# Reshaping a minibinder for a DUF2059 protein

The starting design is a 65-residue, three-helix minibinder that sits against helices of a DUF2059 domain-containing protein from the Telluria group.

Target sequence: MKKTAFAAAVFAFAAAAHAAPAAPASEASIRELMETTGARANMATSLQNLAKALPQILRMRAEAVVRNNPKFNDEQRKAEMANVERRMPVISAALQKDLNDPKLVDELYNQVVPLYARHFTQEDVKALTAFYRSPTGKKSLEVMPMLMGESAQAAQKLVQERAKRVVEQTK

Starting design: MEEFFDILGPSPEDREKLKKALKVLDEYLEDNGMPPFTESNGNPPAQIVILSIIMVILRLTDKIV

Here is the predicted structure of the unmutated complex.
């Protein structure tokens, strides 16, 4: 599984090595870590932004499906577009309600907690939380997203330049 | 973003559908003064989850239209 952008998140979590058998991290301590890093707030914000854009996304897709269906004649296509106009607002509102439900973030993180406990001890999670509360840890949270984006763009530009050479070699 | 597509493993057709949906999302965010989703690198697990949700929604839309 290729994980270049995922590796940045894994880098932040995988830095702690497991040295000894110890109590698995408690649910409360894992949730505290997620609050400290802003991961929970970032998930909630991303879901809210998706919910806001959802009507446009659904309309774009539904129109493409109707427009590209070879089984529709012109009359059927017009009728299905009218159906889309009627149905999509109702479907969008129902999906938006689910995406905006704060319980959704809780449910997603209930699935994440056991994954943390498989890989991190109570001591590990406490150390990560302490790190992210330190001045250096706070700086890391603020800077690392920008640094990762800058690094990805630099790598992409380098790879694009090398790919041009390969294409030229195969002409 | 291409790394997230590799992790999710969508078909070429689903990948194109997803790219179009992400363009709509990014245009919405930019119109509202927010960084585009595709340029936000601060929370890769959230990005993977959001992409997965979009894929499910697009497949649902295909079935109900």
């Amino acid at each position: 599984m290729k994980k270049t952008a995922f590796a940045a998140a894994v880098f932040a979590f995988a830095a702690a090595a497991h040295a000894a058998p110890a109590a698995p991290a408690s649910e409360a301590s894992i949730r505290e870590l997620m609050e400290t890093t802003g991961a929970r707030a970032n998930m909630a914000t991303s879901l809210q932004n998706l919910a806001k854009a959802l009507p446009q996304i659904l309309r774009m897709r539904a129109e493409a499906v109707v427009r590209n269906n070879p089984k529709f004649n012109d009359e059927q296509r017009k009728a299905e577009m009218a159906n889309v106009e009627r149905r999509m607002p109702v479907i969008s509102a129902a999906l938006q309600k689910d995406l905006n439900d704060p319980k959704l973030v809780d449910e997603l993180y209930n699935q994440v907690v056991p994954l943390y406990a498989r890989h991190f001890t109570q001591e590990d999670v406490k150390a990560l939380t302490a790190f992210y509360r330190s001045p250096t840890g706070k700086k890391s949270l603020e800077v690392m997203p920008m640094l990762m984006g800058e690094s990805a763009q630099a790598a992409q530009k380098l790879v694009q330049e090398r790919a041009k050479r390969v294409v030229e070699q195969t002409k | 973003m291409e790394e997230f597509f590799d992790i999710l493993g969508p078909s070429p057709e689903d990948r194109e559908k997803l790219k179009k949906a992400l363009k709509v999302l990014d245009e919405y965010l930019e119109d509202n003064g927010m960084p585009p989703f595709t340029e936000s690198n601060g929370n890769p697990p959230a990005q993977i989850v959001i992409l997965s949700i979009i894929m499910v929604i697009l497949r649902l839309t295909d079935k109900i239209v």

All structures and binding outcomes here are computed predictions, not laboratory measurements.

The binder's third helix lays a row of nonpolar side chains along target M43, L47, L50, L54 and L58, and its D62 forms a salt bridge with target R61. The second helix lies alongside, covering the target from N49 to R61. Each design makes swaps in the template, meaning the best binder so far.

## 1. E3→L

Problem: E3, in the binder's first helix, rests against target T4. What does E3→L do?

Solution: The swap is predicted to be harmless, and the template stays. Leucine finds no lasting partner, so the T4 contact appears dispensable.

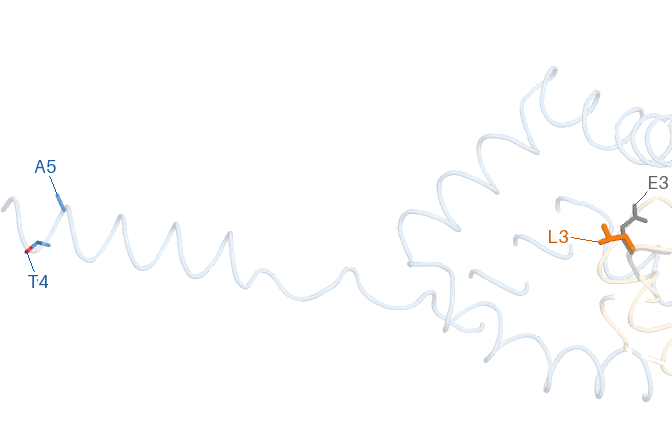
E3→L near target T4 and A5, with the old side chain gray, the new one orange and target residues blue. Dashes in these pictures mark polar contacts in a single prediction; a bond that most other predictions lack is treated as absent in the text.

## 2. A21→N

Problem: A21, in the second helix, grazes target I57 and M60. How does A21→N fare?

Solution: It is predicted to be very harmful, leaving no reliable pose. Asparagine's polar amide probably lacks hydrogen-bond partners beside these greasy residues.

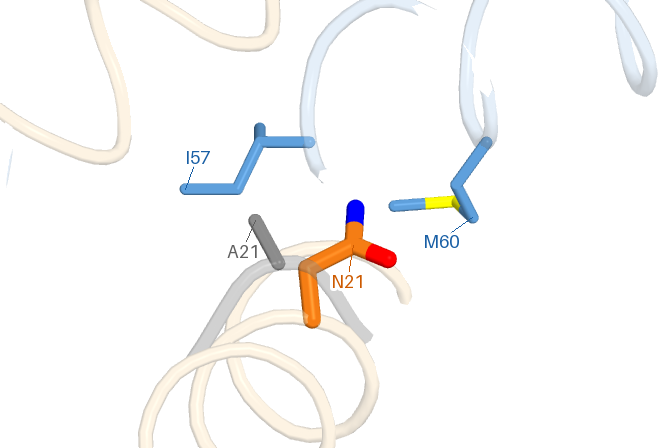
A21→N, laid onto the earlier pose, beside target I57 and M60.

## 3. N43→H, I54→A, L58→V

Problem: The binder's loop residue N43 brushes target A39, N42 and M43. In the third helix, I54 meets target L50 and L58 meets target R61. What follows from N43→H, I54→A and L58→V?

Solution: The design is predicted to bind far more weakly and cannot be placed with confidence. Shortening two nonpolar side chains may hollow out the interface, though no single swap can be blamed.

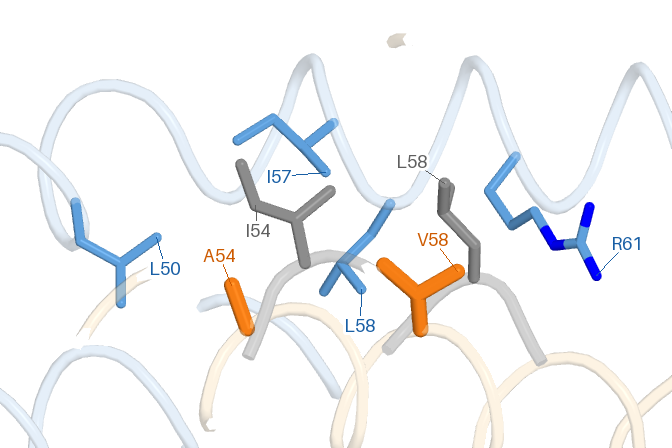
L58→V and I54→A with target L50, I57, L58 and R61.

## 4. K20→L, A46→S, L58→I

Problem: Binder K20, A46 and L58 lean on target M60, M43 and R61, respectively. What about K20→L, A46→S and L58→I?

Solution: Together they are predicted to be harmless, but are not kept. L20 and I58 retain their partners, while S46 only skims target M43. Isoleucine plausibly supplies the same nonpolar bulk as leucine.

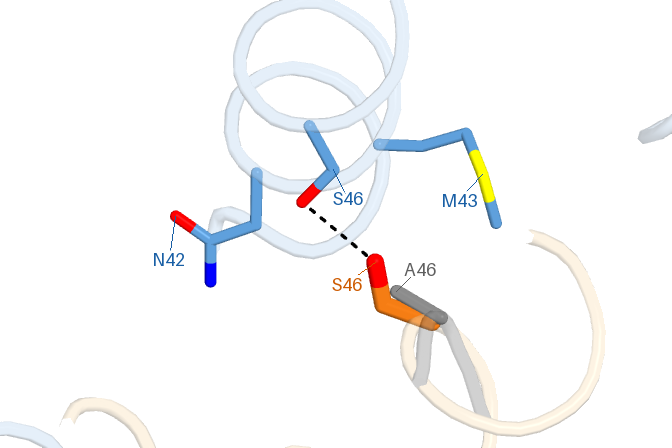
A46→S beside target N42, M43 and S46.

## 5. E3→W, P44→D, L58→Y

Problem: Binder E3 touches target T4, P44 has no regular partner, and L58 lies against target R61. How do E3→W, P44→D and L58→Y play out?

Solution: The set is predicted to be very harmful, and no trustworthy pose emerges. Tyrosine might crowd target R61, or losing proline might alter the third helix's start, but neither effect is isolated.

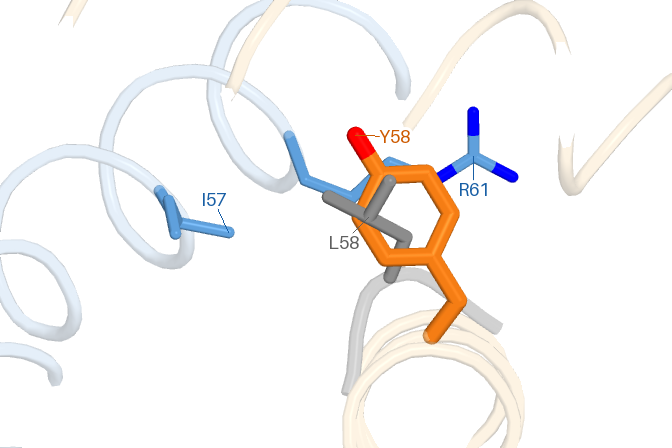
L58→Y near target I57 and R61.

## 6. E3→Y, D62→S, V65→F

Problem: Binder E3 meets target T4, D62 pairs with target R61, and the terminal V65 touches target A62 and V65. What comes of E3→Y, D62→S and V65→F?

Solution: This design is predicted to bind more weakly. F65 reaches target A62, V84, M88 and I91, but Y3 loses contact and neutral S62 cannot form the salt bridge. Losing that charge pair may outweigh the added packing.

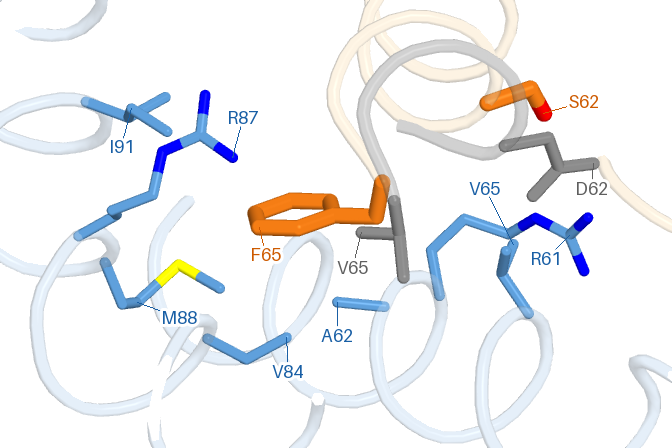
V65→F and D62→S among target R61, A62, V65, V84, M88 and I91.

## 7. I64→V

Problem: Binder I64 sits against target I91 and makes a backbone hydrogen bond to target R87. Does I64→V change anything?

Solution: The swap is predicted to be harmless, and the template stands. Valine keeps the hydrogen bond but loses I91, suggesting that a smaller nonpolar residue suffices.

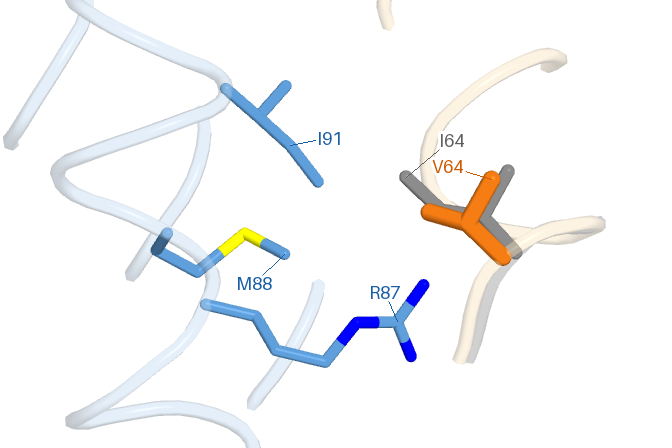
I64→V beside target R87, M88 and I91.

## 8. I7→K, N41→A, N43→Q

Problem: Binder I7 has no stable contact. In the loop, N41 grazes target M148 and G149, and N43 grazes target A39, N42 and M43. What do I7→K, N41→A and N43→Q do?

Solution: Predicted binding is about level, so none carries forward. A41 brushes target N42 and S46, K7 and Q43 lack steady partners, and target M43 trades binder A46 for I50. These light loop contacts seem replaceable.

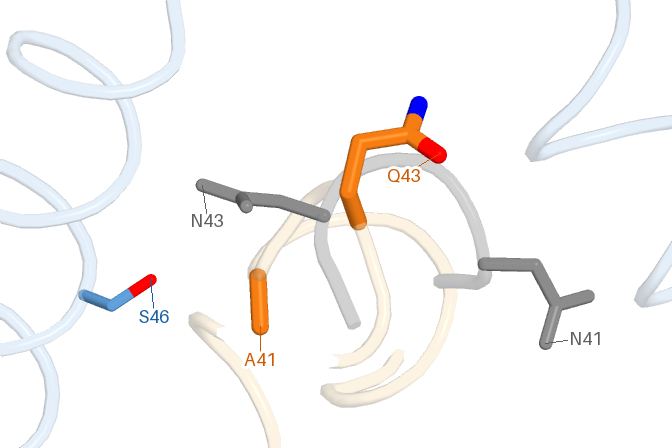
N41→A and N43→Q near target S46, with the old binder laid onto the new pose.

## 9. F4→Y, D6→L, I64→R

Problem: First-helix F4 and D6 make no lasting target contact, while I64 engages target R87 and I91. How do F4→Y, D6→L and I64→R fare?

Solution: They are predicted to be very harmful. The pose shifts, Y4 and L6 remain unengaged, and R64 only grazes target R87. Repulsion between the arginines is a plausible cause, though the other swaps may contribute.

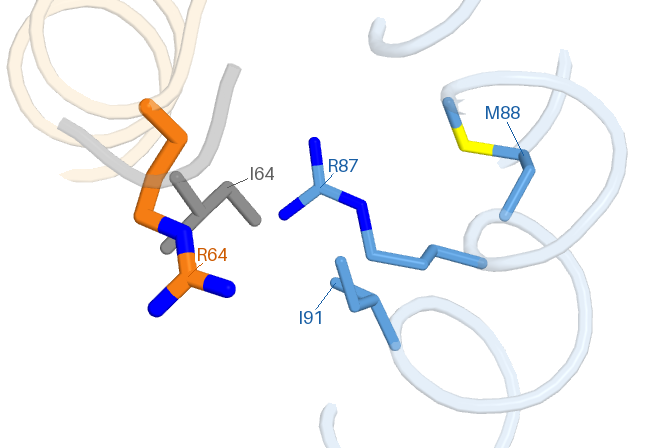
I64→R with target R87, M88 and I91.

## 10. N41→L, P44→V, I64→N

Problem: Binder N41 skims target M148 and G149, P44 lacks a steady partner, and I64 meets target R87 and I91. What about N41→L, P44→V and I64→N?

Solution: The design is predicted to bind more weakly. L41 and V44 make no regular contact, and N64 keeps the hydrogen bond without touching target I91. Valine also lost I91, so asparagine's polarity or the accompanying swaps are likelier explanations.

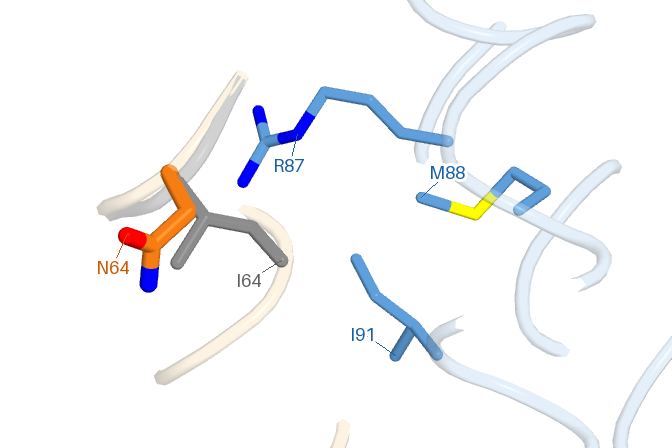
I64→N near target R87, M88 and I91.

## 11. A46→V

Problem: A46, early in the binder's third helix, rests on target M43. What does A46→V do?

Solution: The swap is predicted to be helpful, and this design becomes the template. Valine holds target M43 and adds N42. Its two extra methyl groups probably fill space that alanine leaves open.

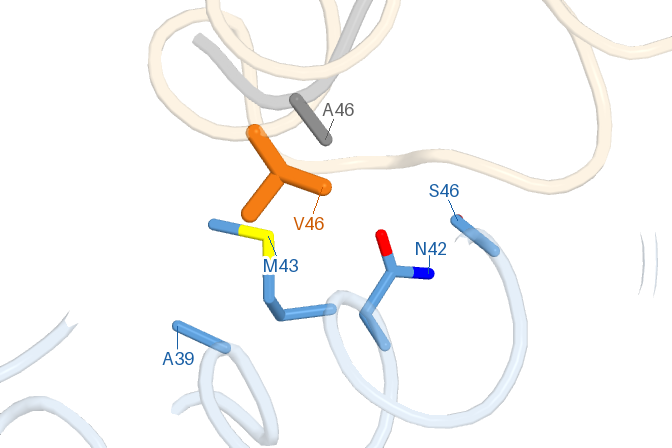
A46→V among target A39, N42, M43 and S46.

## 12. A21→V, E39→K, G42→W

Problem: Binder A21 lightly touches target I57 and M60, while loop residues E39 and G42 skim target P145. What follows from A21→V, E39→K and G42→W?

Solution: The combination is predicted to be harmful. V21 presses on target I57 and R61, and binder Y28 gains target Q56, but K20 loses target M60 and both loop residues leave P145. Added bulk may nudge the second helix or strain the loop.

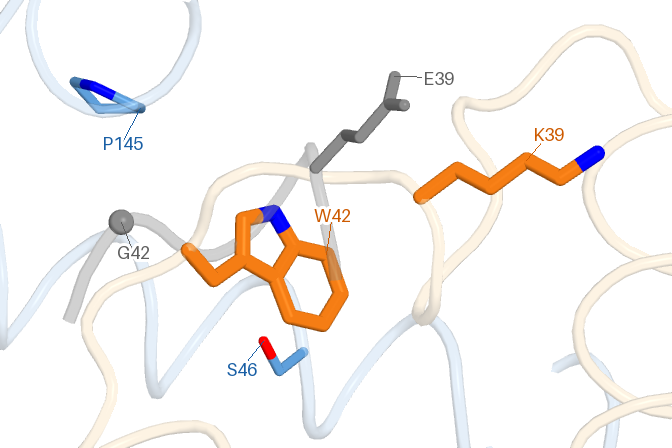
G42→W and E39→K with target S46 and P145.

## 13. L60→F

Problem: In the template's third helix, L60 contacts target L95. How does L60→F fare?

Solution: It is predicted to be harmless and is not adopted. The ring gives up target L95 and just brushes I91, suggesting that this position contributes little.

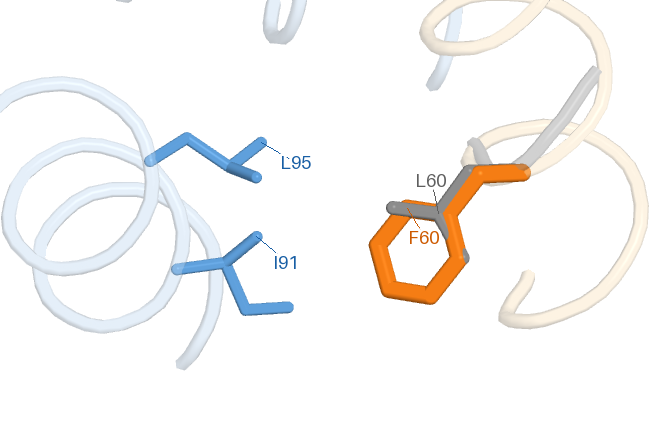
L60→F near target I91 and L95.

## 14. L29→F

Problem: Second-helix L29 lies against target N49. What comes of L29→F?

Solution: Predicted binding hardly moves, and the template stays. F29 spans target S46 and N49. Binder A21 and L25 settle against target I57 and L50, and Y28 hydrogen-bonds to target Q56. These added contacts do not explain the flat result.

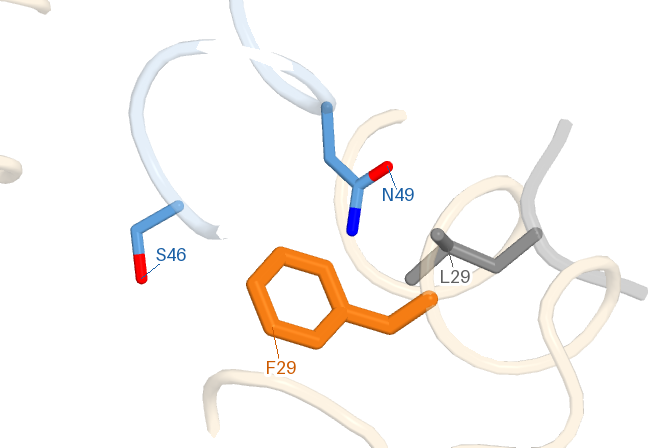
L29→F beside target S46 and N49.

## 15. P45→I, V49→I, T61→V

Problem: Along the third helix, P45 grazes target Y116, V49 meets target M43 and L108, and T61 meets target R61 and A62. What do P45→I, V49→I and T61→V do?

Solution: The design is predicted to bind more tightly, and all three swaps join V46 in the template. I45 now sits against target Y116, while I49 and V61 keep the same partners. Fuller nonpolar packing is the likely reason, but the credit belongs to the group.

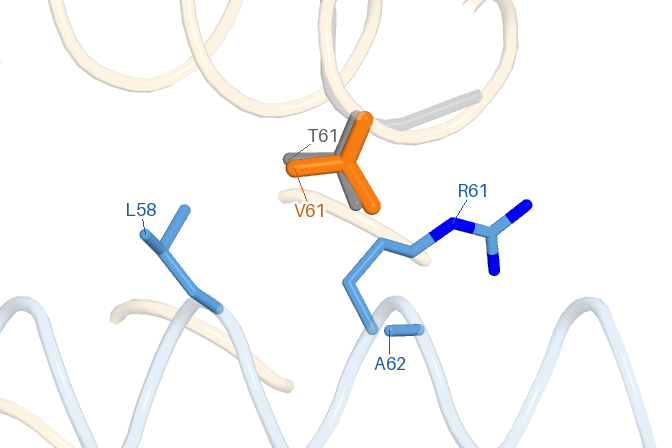
T61→V with target L58, R61 and A62.

## 16. G42→P

Problem: The binder's loop residue G42 skims target P145. Does G42→P matter?

Solution: It is predicted to be harmless, and glycine stays. Proline contacts target N42 and P145, and binder Y28 gains target N49. The loop apparently tolerates a rigid residue without profiting from it.

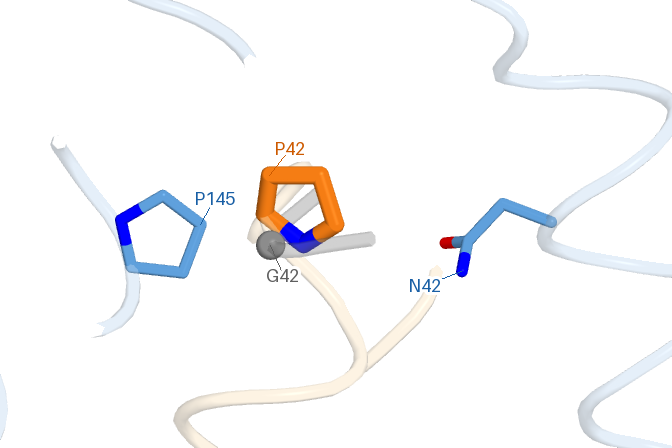
G42→P near target N42 and P145.

## 17. K17→A

Problem: Second-helix K17 lies against target R61, putting two positive charges close together. What does K17→A do?

Solution: The swap is predicted to be harmless, leaving the template unchanged. Alanine still touches target R61, and binder I64 gains target M88. Perhaps water already screens the repulsion.

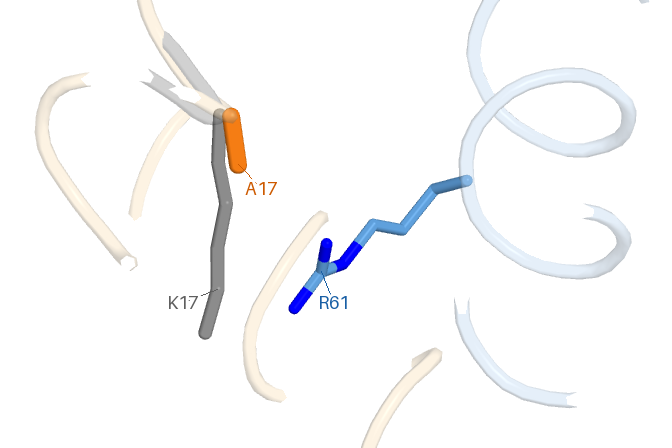
K17→A beside target R61.

## What this target wants

Design 15 is the best overall, carrying A46→V, P45→I, V49→I and T61→V. It has a confidently modelled interface and is predicted to bind far more tightly than the start.

Final design: MEEFFDILGPSPEDREKLKKALKVLDEYLEDNGMPPFTESNGNPIVQIIILSIIMVILRLVDKIV

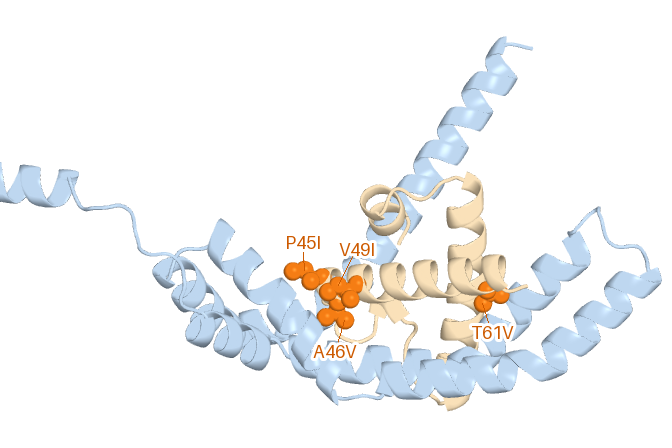
The final complex, with the target pale blue, the binder pale orange and side chains that differ from the start as orange spheres.

The predictions favor a third helix faced with branched, nonpolar side chains. Binder I45, V46 and I49 cover the target patch around M43, L108 and Y116. Binder I50, I54 and I57 continue along target L47, L50 and L54, while binder L58 and V61 lie against target R61. The second helix adds V24 and Y28 beside this strip.

They also favor keeping an acidic residue at binder position 62 for target R61, leucine or isoleucine at 58, isoleucine or valine at 64, and a small alanine at 21.

The clearest thing to avoid is asparagine at 21. Combined swaps also caution, less directly, against shrinking 54 and 58, placing tyrosine at 58, or making 64 polar or positive. Extra contacts at binder positions 29 and 42 bring no predicted gain; the improvements come from filling out the third helix's nonpolar face.